# A nanobody against the nonpolar face of LA_4332

A phenylalanine near the C-terminus of LA_4332, a nucleoid-associated protein from Leptospiraceae, was the landmark of this site. It sat in a largely helical surface shared with other aromatic side chains, leucines and a few lysines. The binder was a nanobody, numbered here sequentially along its chain rather than by an antibody scheme.

Target: MFDKIKNFSEILSNMGSFREKMEEVKKRIASIRVVGDAGAGMVTVTASGEGQITNVFINKQLFDADDNKMLEDLVMAATNDALKKAKEATAYEFQSASGGLDFSEISKMFGGKFG

Starting binder: QVQLQESGGGSVQAGGSLTLSCAASGYTFGLLITGWFRQAPGKENEGVAAISAGGSSTTYADSVKGRFTISRDNAKDTVYLRMNSLKPEDTAIYYCASLYYNIWSDKPIIYWGQGTQVTVSS

The predicted pose of the binder on its target:
Amino acid sequence: MFDKIKNFSEILSNMGSFREKMEEVKKRIASIRVVGDAGAGMVTVTASGEGQITNVFINKQLFDADDNKMLEDLVMAATNDALKKAKEATAYEFQSASGGLDFSEISKMFGGKFG
Amino acid sequence: QVQLQESGGGSVQAGGSLTLSCAASGYTFGLLITGWFRQAPGKENEGVAAISAGGSSTTYADSVKGRFTISRDNAKDTVYLRMNSLKPEDTAIYYCASLYYNIWSDKPIIYWGQGTQVTVSS
């Protein structure tokens, strides 16, 4: 089954326009910043389109509450919210990269027969 | 890291309909294109249909245009192939495959499902 997958890397290396398009997508994704939030802004988490957490803000009032479990839960919720938003923003950029490919190009990438 | 699970295959009579599902699980960031492929006994793999990550672009093999429809539900990470007006020549094992592209390493990976049998009898 998998031995019928054509040389995917070879196909991509021969498609200069696809490589240029992917470099553009990479630049756009690298500039994405999204903010996840929990507890009505008591915890906010910033994530990049690369999936990296770049900032965590925790309101001082959560430290005054002296409730580690609540703090941990809010950080987790804000982080998951940030990651979800980053996934959504990244998916949009991938849509632009794949929207110009026709079936013959896509089928070659998967090693399929052209009709 | 990414698993694809096909479902919805089976046996139908000519003229019938089936809908195949391809559910993606695992780390699905970076999935760019998902497609359906089929292999009939003694024949090479044939591309059937493909859909972009956002769902805005679709393509079809000439042999299935007008009869098959590919769609996706992004909330479920699931791609569907609705097959109408089925013919005996549509009999094959149907595979979903998804292109994962790690733009940071420039390494493409193709994930394949295990396949689901579709049999169309006269």
């Amino acid at each position: 089954m998998f031995d019928k997958i054509k040389n995917f890397s070879e196909i991509l290396s021969n498609m200069g326009s696809f490589r240029e398009k992917m470099e553009e997508v990479k630049k756009r994704i690298a500039s994405i910043r999204v903010v996840g939030d929990a507890g009505a802004g008591m915890v906010t988490v910033t994530a990049s389109g690369e999936g990296q957490i770049t900032n965590v803000f925790i309101n001082k009032q959560l430290f005054d509450a002296d409730d580690n479990k609540m703090l941990e839960d809010l950080v987790m919720a804000a982080t998951n919210d940030a990651l979800k938003k980053a996934k959504e923003a990244t998916a949009y950029e991938f849509q632009s990269a794949s929207g110009g490919l026709d079936f013959s190009e896509i089928s070659k990438m998967f090693g399929g027969k052209f009709g | 890291q990414v698993q694809l699970q096909e479902s919805g295959g089976g046996s139908v009579q000519a003229g019938g309909s089936l809908t195949l599902s391809c559910a993606a699980s695992g780390y699905t960031f970076g999935l760019l294109i998902t497609g359906w492929f089929r292999q009939a006994p003694g024949k090479e793999n044939e591309g059937v249909a493909a859909i972009s990550a956002g769902g805005s672009s679709t393509t079809y093999a000439d042999s299935v245009k007008g009869r098959f429809t590919i769609s996706r539900d992004n909330a479920k990470d699931t791609v569907y192939l609705r097959m109408n007006s089925l013919k005996p020549e549509d009999t094959a094992i149907y595979y979903c495959a998804s292109l994962y592209y790690n733009i940071w390493s420039d390494k493409p990976i193709i994930y394949w499902g295990q396949g689901t049998q579709v049999t169309v009898s006269s």

All structures and outcomes described here were computed, and none was measured. In the starting model, the binder's CDR1 and CDR3 covered target F8, F18, F94 and F110, while binder T59 in CDR2 rested on the landmark, target F103. Each candidate made one replacement in the best design so far and was compared with that design.

## CDR1 and CDR2 around target F103

With I51R in CDR2, the binder was predicted to hold the target much more firmly. The isoleucine had made no persistent contact, and the arginine only grazed target F103, although binder P108 now reached target F18. So little direct contact did not explain a gain this large. R51 was carried forward.

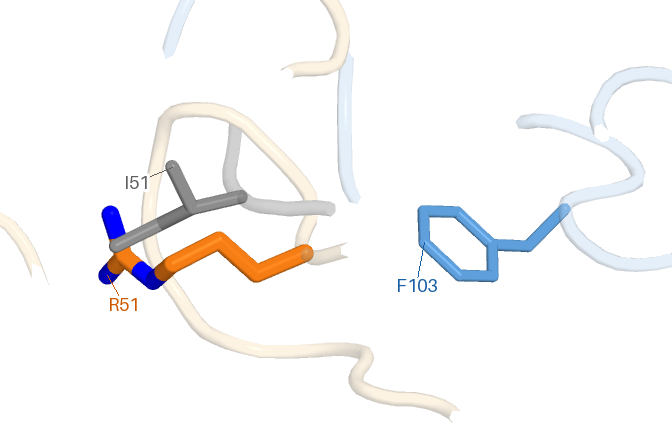
I51R beside target F103, with the old side chain in gray, the new one in orange and target residues in blue. Only one of the repeated predictions is pictured each time, with dashes for its possible hydrogen bonds; the discussion ignores those that don't recur across predictions.

Once the binder had G35Y in CDR1, the complex was expected to form more readily. Glycine had offered no lasting contact. The tyrosine lay against target F103, S107, F110 and F114 and hydrogen-bonded to the F103 backbone, while binder I33 moved from target I106 to L101. The ring probably filled vacant space among the phenylalanines, with its hydroxyl finding a polar partner. Y35 was kept.

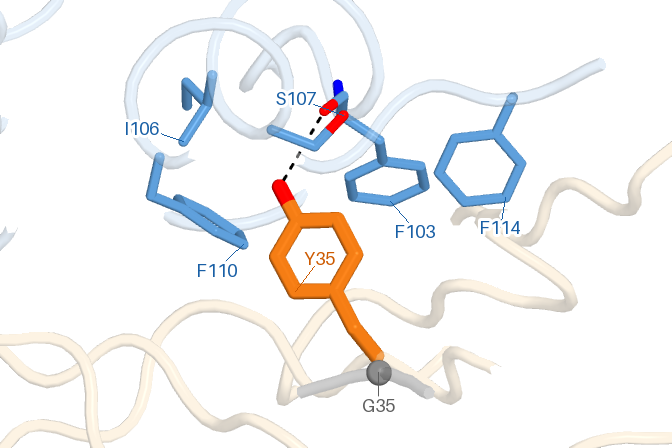
G35Y with target F103, I106, S107, F110 and F114.

A53W, in CDR2, probably made a much worse binder. Alanine had rested on target Q95 and formed a backbone hydrogen bond to S98. Tryptophan merely brushed S98, and binder Y35 lost its hold on target F103 and S107. The loop seemed to lie too close to the target to accommodate an indole, and A53 stayed.

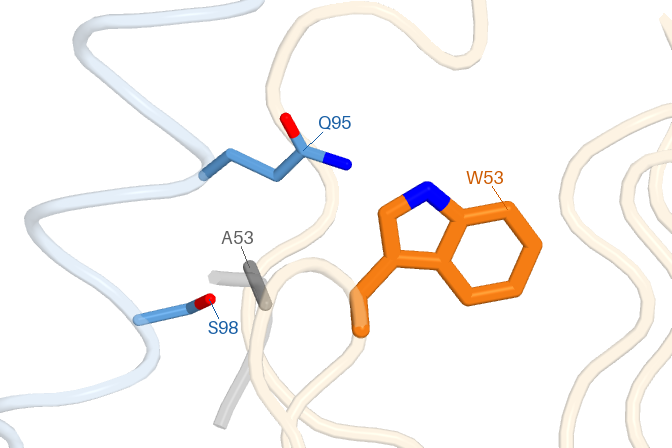
A53W with target Q95 and S98.

R51W was predicted to disfavor complex formation strongly. The arginine's light touch on target F103 gave way to no stable contact, and binder L32 and I33 both lost target L101. Since arginine outperformed both isoleucine and tryptophan while hardly meeting the target, this position may have acted indirectly, through the arrangement of the loops. R51 remained.

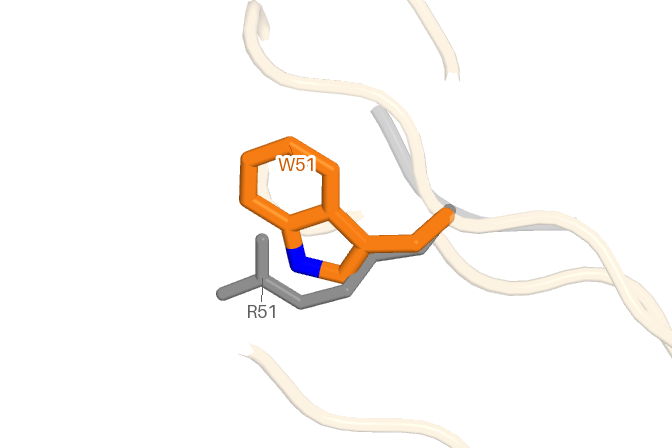
R51W, with the old binder superposed on the new pose and no target residue near enough to draw.

## The CDR1 leucines

Carrying L31N, the modelled complex appeared far less stable than that of the best design so far. The leucine had only skimmed target F94, yet with asparagine the binder could not be placed reliably. That faint contact did not account for the result, and the leucine was retained.

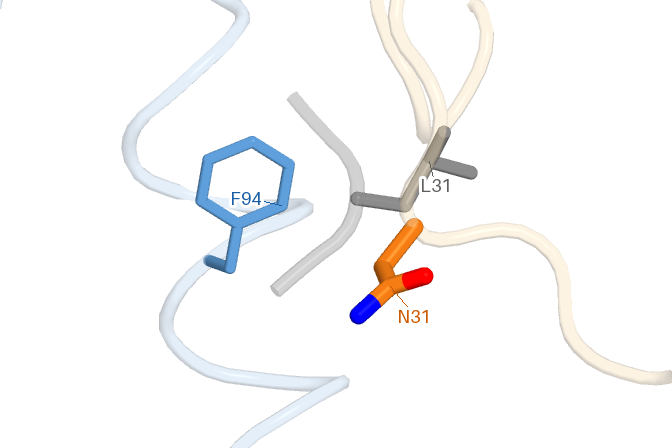
L31N near target F94.

With L32Q, the binder was predicted to grip the target far less firmly, and again its position was uncertain. Binder L32 had nestled among target F18, M22, F94 and L101. Glutamine is of similar size, but burying its amide among those nonpolar side chains would probably cost hydrogen bonds to water with little in return. L32 stayed.

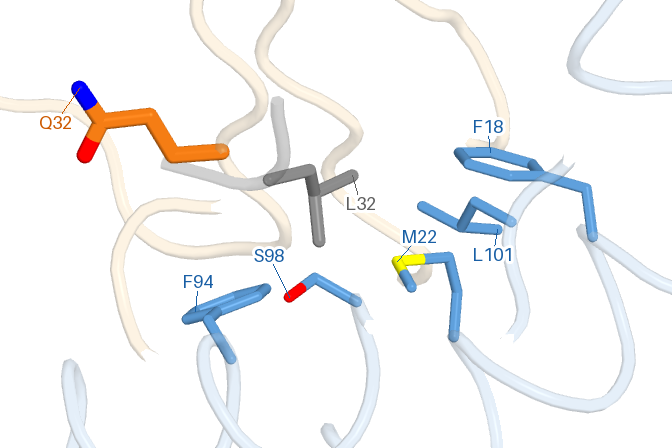
L32Q superposed on the earlier design's pose, with target F18, M22, F94, S98 and L101.

## CDR3 and the base of CDR2

When CDR3 took L99D, the complex was expected to form much less readily. Leucine had leaned on target F8 and L12, whereas aspartate hardly reached S9 and L12. The binder shifted, picking up framework contacts near the target's N-terminus but losing the hold of Y35 on target F103. A carboxylate was presumably too costly to bury here, and the candidate was dropped.

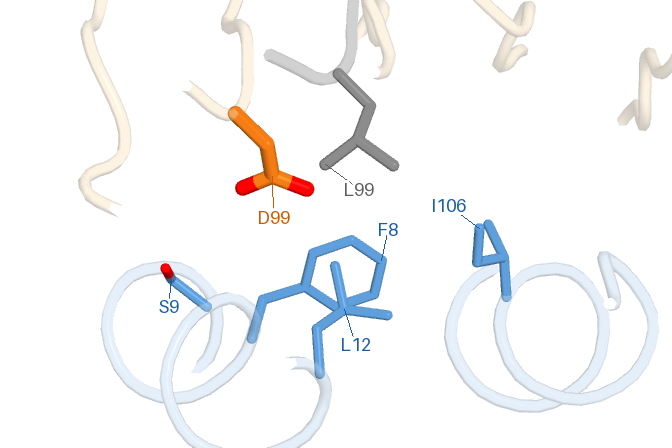
L99D with target F8, S9, L12 and I106.

A50P, at the base of CDR2, probably gave a far poorer binder. Alanine had fitted against target F103 and F114, but proline made only glancing contact with S107 and F114. The pose moved, and binder L32 left target F18, M22 and F94. Proline lacks a backbone NH and may have distorted the strand supporting the loop. A50 remained.

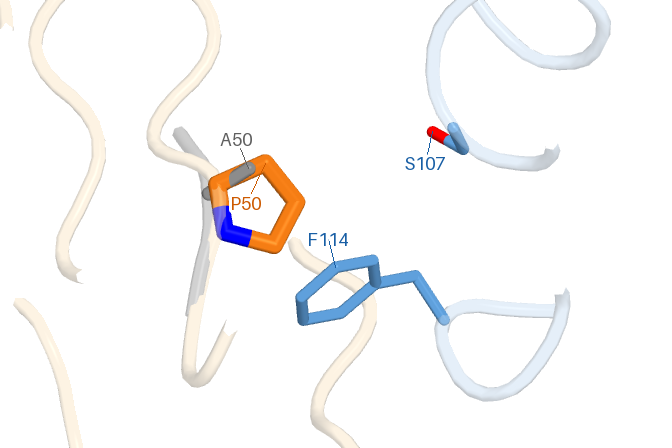
A50P with target S107 and F114, the old binder superposed on the new pose.

P108H, in CDR3, likely worked strongly against complex formation. Proline had sat against target S9, L12 and F18, with a backbone hydrogen bond to S9. Histidine hydrogen-bonded to the S9 backbone and touched S13, but gave up L12 and F18, and binder Y35 lost target F103. Those polar contacts seemed a poor exchange for nonpolar packing, so the proline stayed.

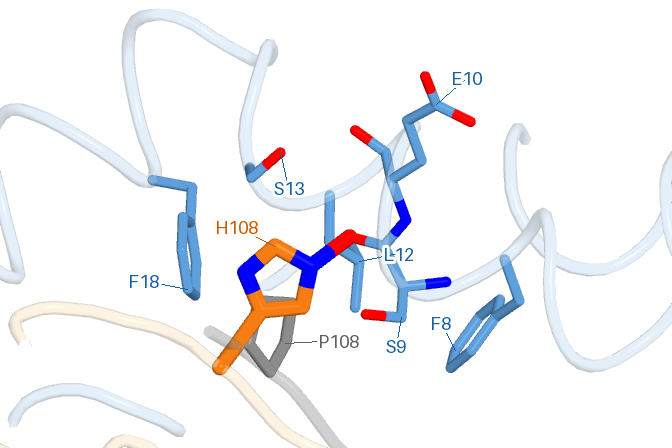
P108H among target F8, S9, L12, S13 and F18.

Carrying P108Y, the predicted complex also appeared much less stable. No dependable pose emerged to show what replaced the proline's contacts with target S9, L12 and F18. Together, the histidine and tyrosine results suggested that the position needed proline's compact shape, its restraint on the backbone, or both. P108 was retained.

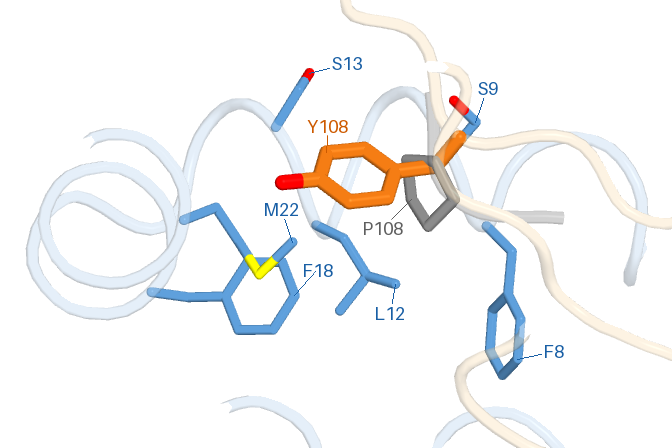
P108Y with target F8, S9, L12, S13, F18 and M22.

With I109T, next along CDR3, the binder was computed to hold the target much more weakly. Both side chains only grazed target F8, so the local contacts offered no explanation. Farther away, binder A53 and G54 lost their backbone hydrogen bonds to target S98, and binder L32 lost target L101. The isoleucine stayed.

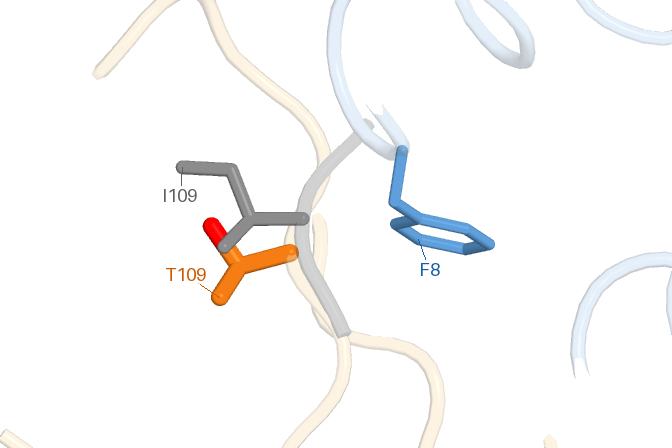
I109T beside target F8.

## CDR1 from target L101 to K87

After I33F, the complex was expected to form about as readily as before. Isoleucine had contacted target L101 and F103, and phenylalanine kept both while adding S98 and I106. However, binder Y35 no longer lay against target F103, and binder S57 lost a hydrogen bond to the backbone of target G99. The gains and losses may have cancelled, and I33 was kept.

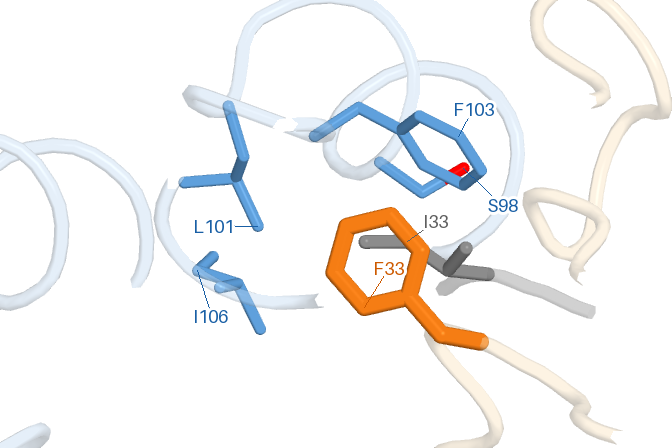
I33F with target S98, L101, F103 and I106.

I33E probably made a worse binder. Glutamate formed no lasting contact where isoleucine had met target L101 and F103, and binder Y35 lost its hydrogen bond to the F103 backbone. This nonpolar patch apparently accepted an aliphatic or an aromatic side chain but offered little to a negative charge. I33 again stayed.

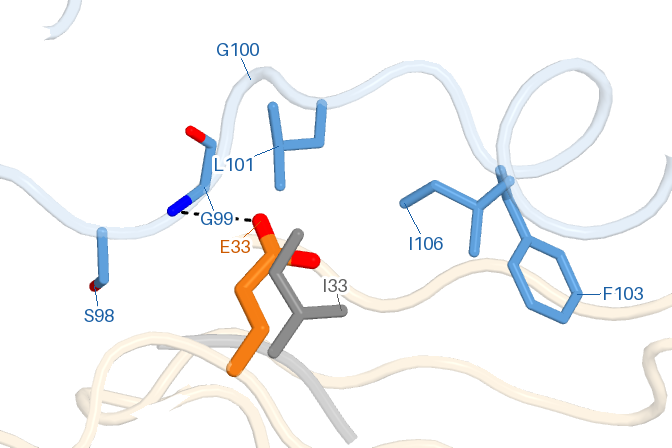
I33E with target S98, G99, G100, L101, F103 and I106.

F29R, also in CDR1, likely favored complex formation. Phenylalanine had rested on target K87, and arginine kept that contact while extending to T90. Pairing arginine with lysine may seem odd, but both have long aliphatic stems. These could plausibly lie together with their charged tips in solvent, at a spot more polar than the phenylalanine cluster. R29 was carried forward.

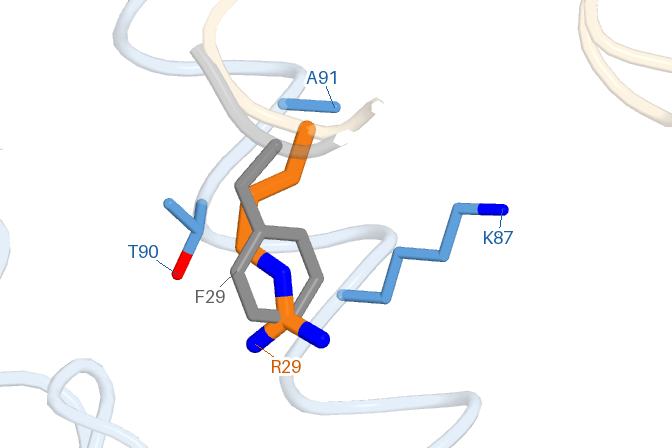
F29R with target K87, T90 and A91.

## CDR3 beside target M22 and K26

Carrying D106A, the modelled complex appeared about as stable as that of the best design so far. Aspartate had lain against target K26 and formed a salt bridge with it, while alanine just brushed target S13. The bridge evidently contributed little, as is common for ion pairs that compete with water. With nothing gained, D106 remained.

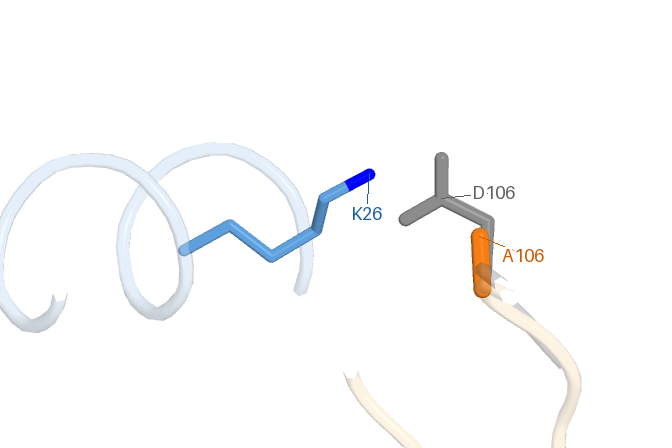
D106A near target K26.

With Y101W, the binder was predicted to hold the target far less firmly. Tryptophan met the same target residues as tyrosine, F18, M22 and F94. Elsewhere, binder D106 came close to the like-charged target E23, and binder Y35 lost its packing against target F103. The larger ring may have nudged the binder out of register, though the contacts did not fully explain so large a loss. Y101 stayed.

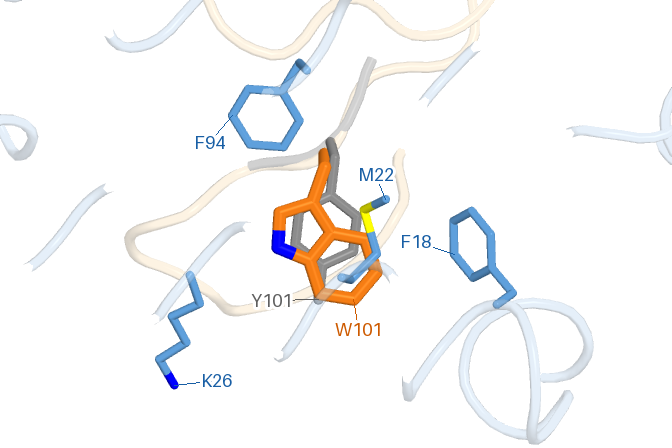
Y101W with target F18, M22, K26 and F94.

## The whole interface

The best design overall combined I51R, G35Y and F29R. Its interface was modelled with confidence, and it was predicted to bind far better than the starting nanobody.

Final binder: QVQLQESGGGSVQAGGSLTLSCAASGYTRGLLITYWFRQAPGKENEGVAARSAGGSSTTYADSVKGRFTISRDNAKDTVYLRMNSLKPEDTAIYYCASLYYNIWSDKPIIYWGQGTQVTVSS

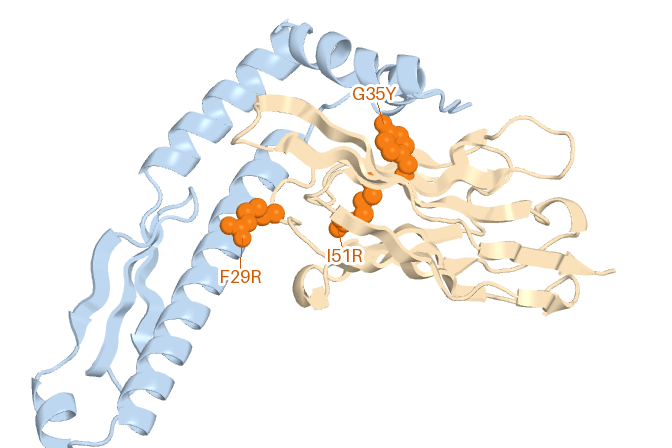
The final complex, with the target in pale blue, the binder in pale orange and the side chains that differ from the start as orange spheres.

The predictions favored a closely fitted, mainly nonpolar interface. On the binder, that meant tyrosine at 35 against target F103, F110 and F114, leucine at 32 and tyrosine at 101 against target F18, M22 and F94, and leucine at 99 with proline at 108 over target L12 and its neighbors. Binder position 33 took either isoleucine or phenylalanine beside target L101, while alanine suited the close approaches at binder positions 50 and 53.

Arginine was favored at binder position 29, beside target K87 and T90, and at 51, for reasons the contacts left unclear. The salt bridge to target K26 looked dispensable. The predictions argued against polar or acidic side chains at binder positions 32, 33 and 99, larger rings at 53, 101 and 108, proline at 50 and tryptophan at 51. They also favored keeping binder L31 and I109, although neither made more than light contact with the target.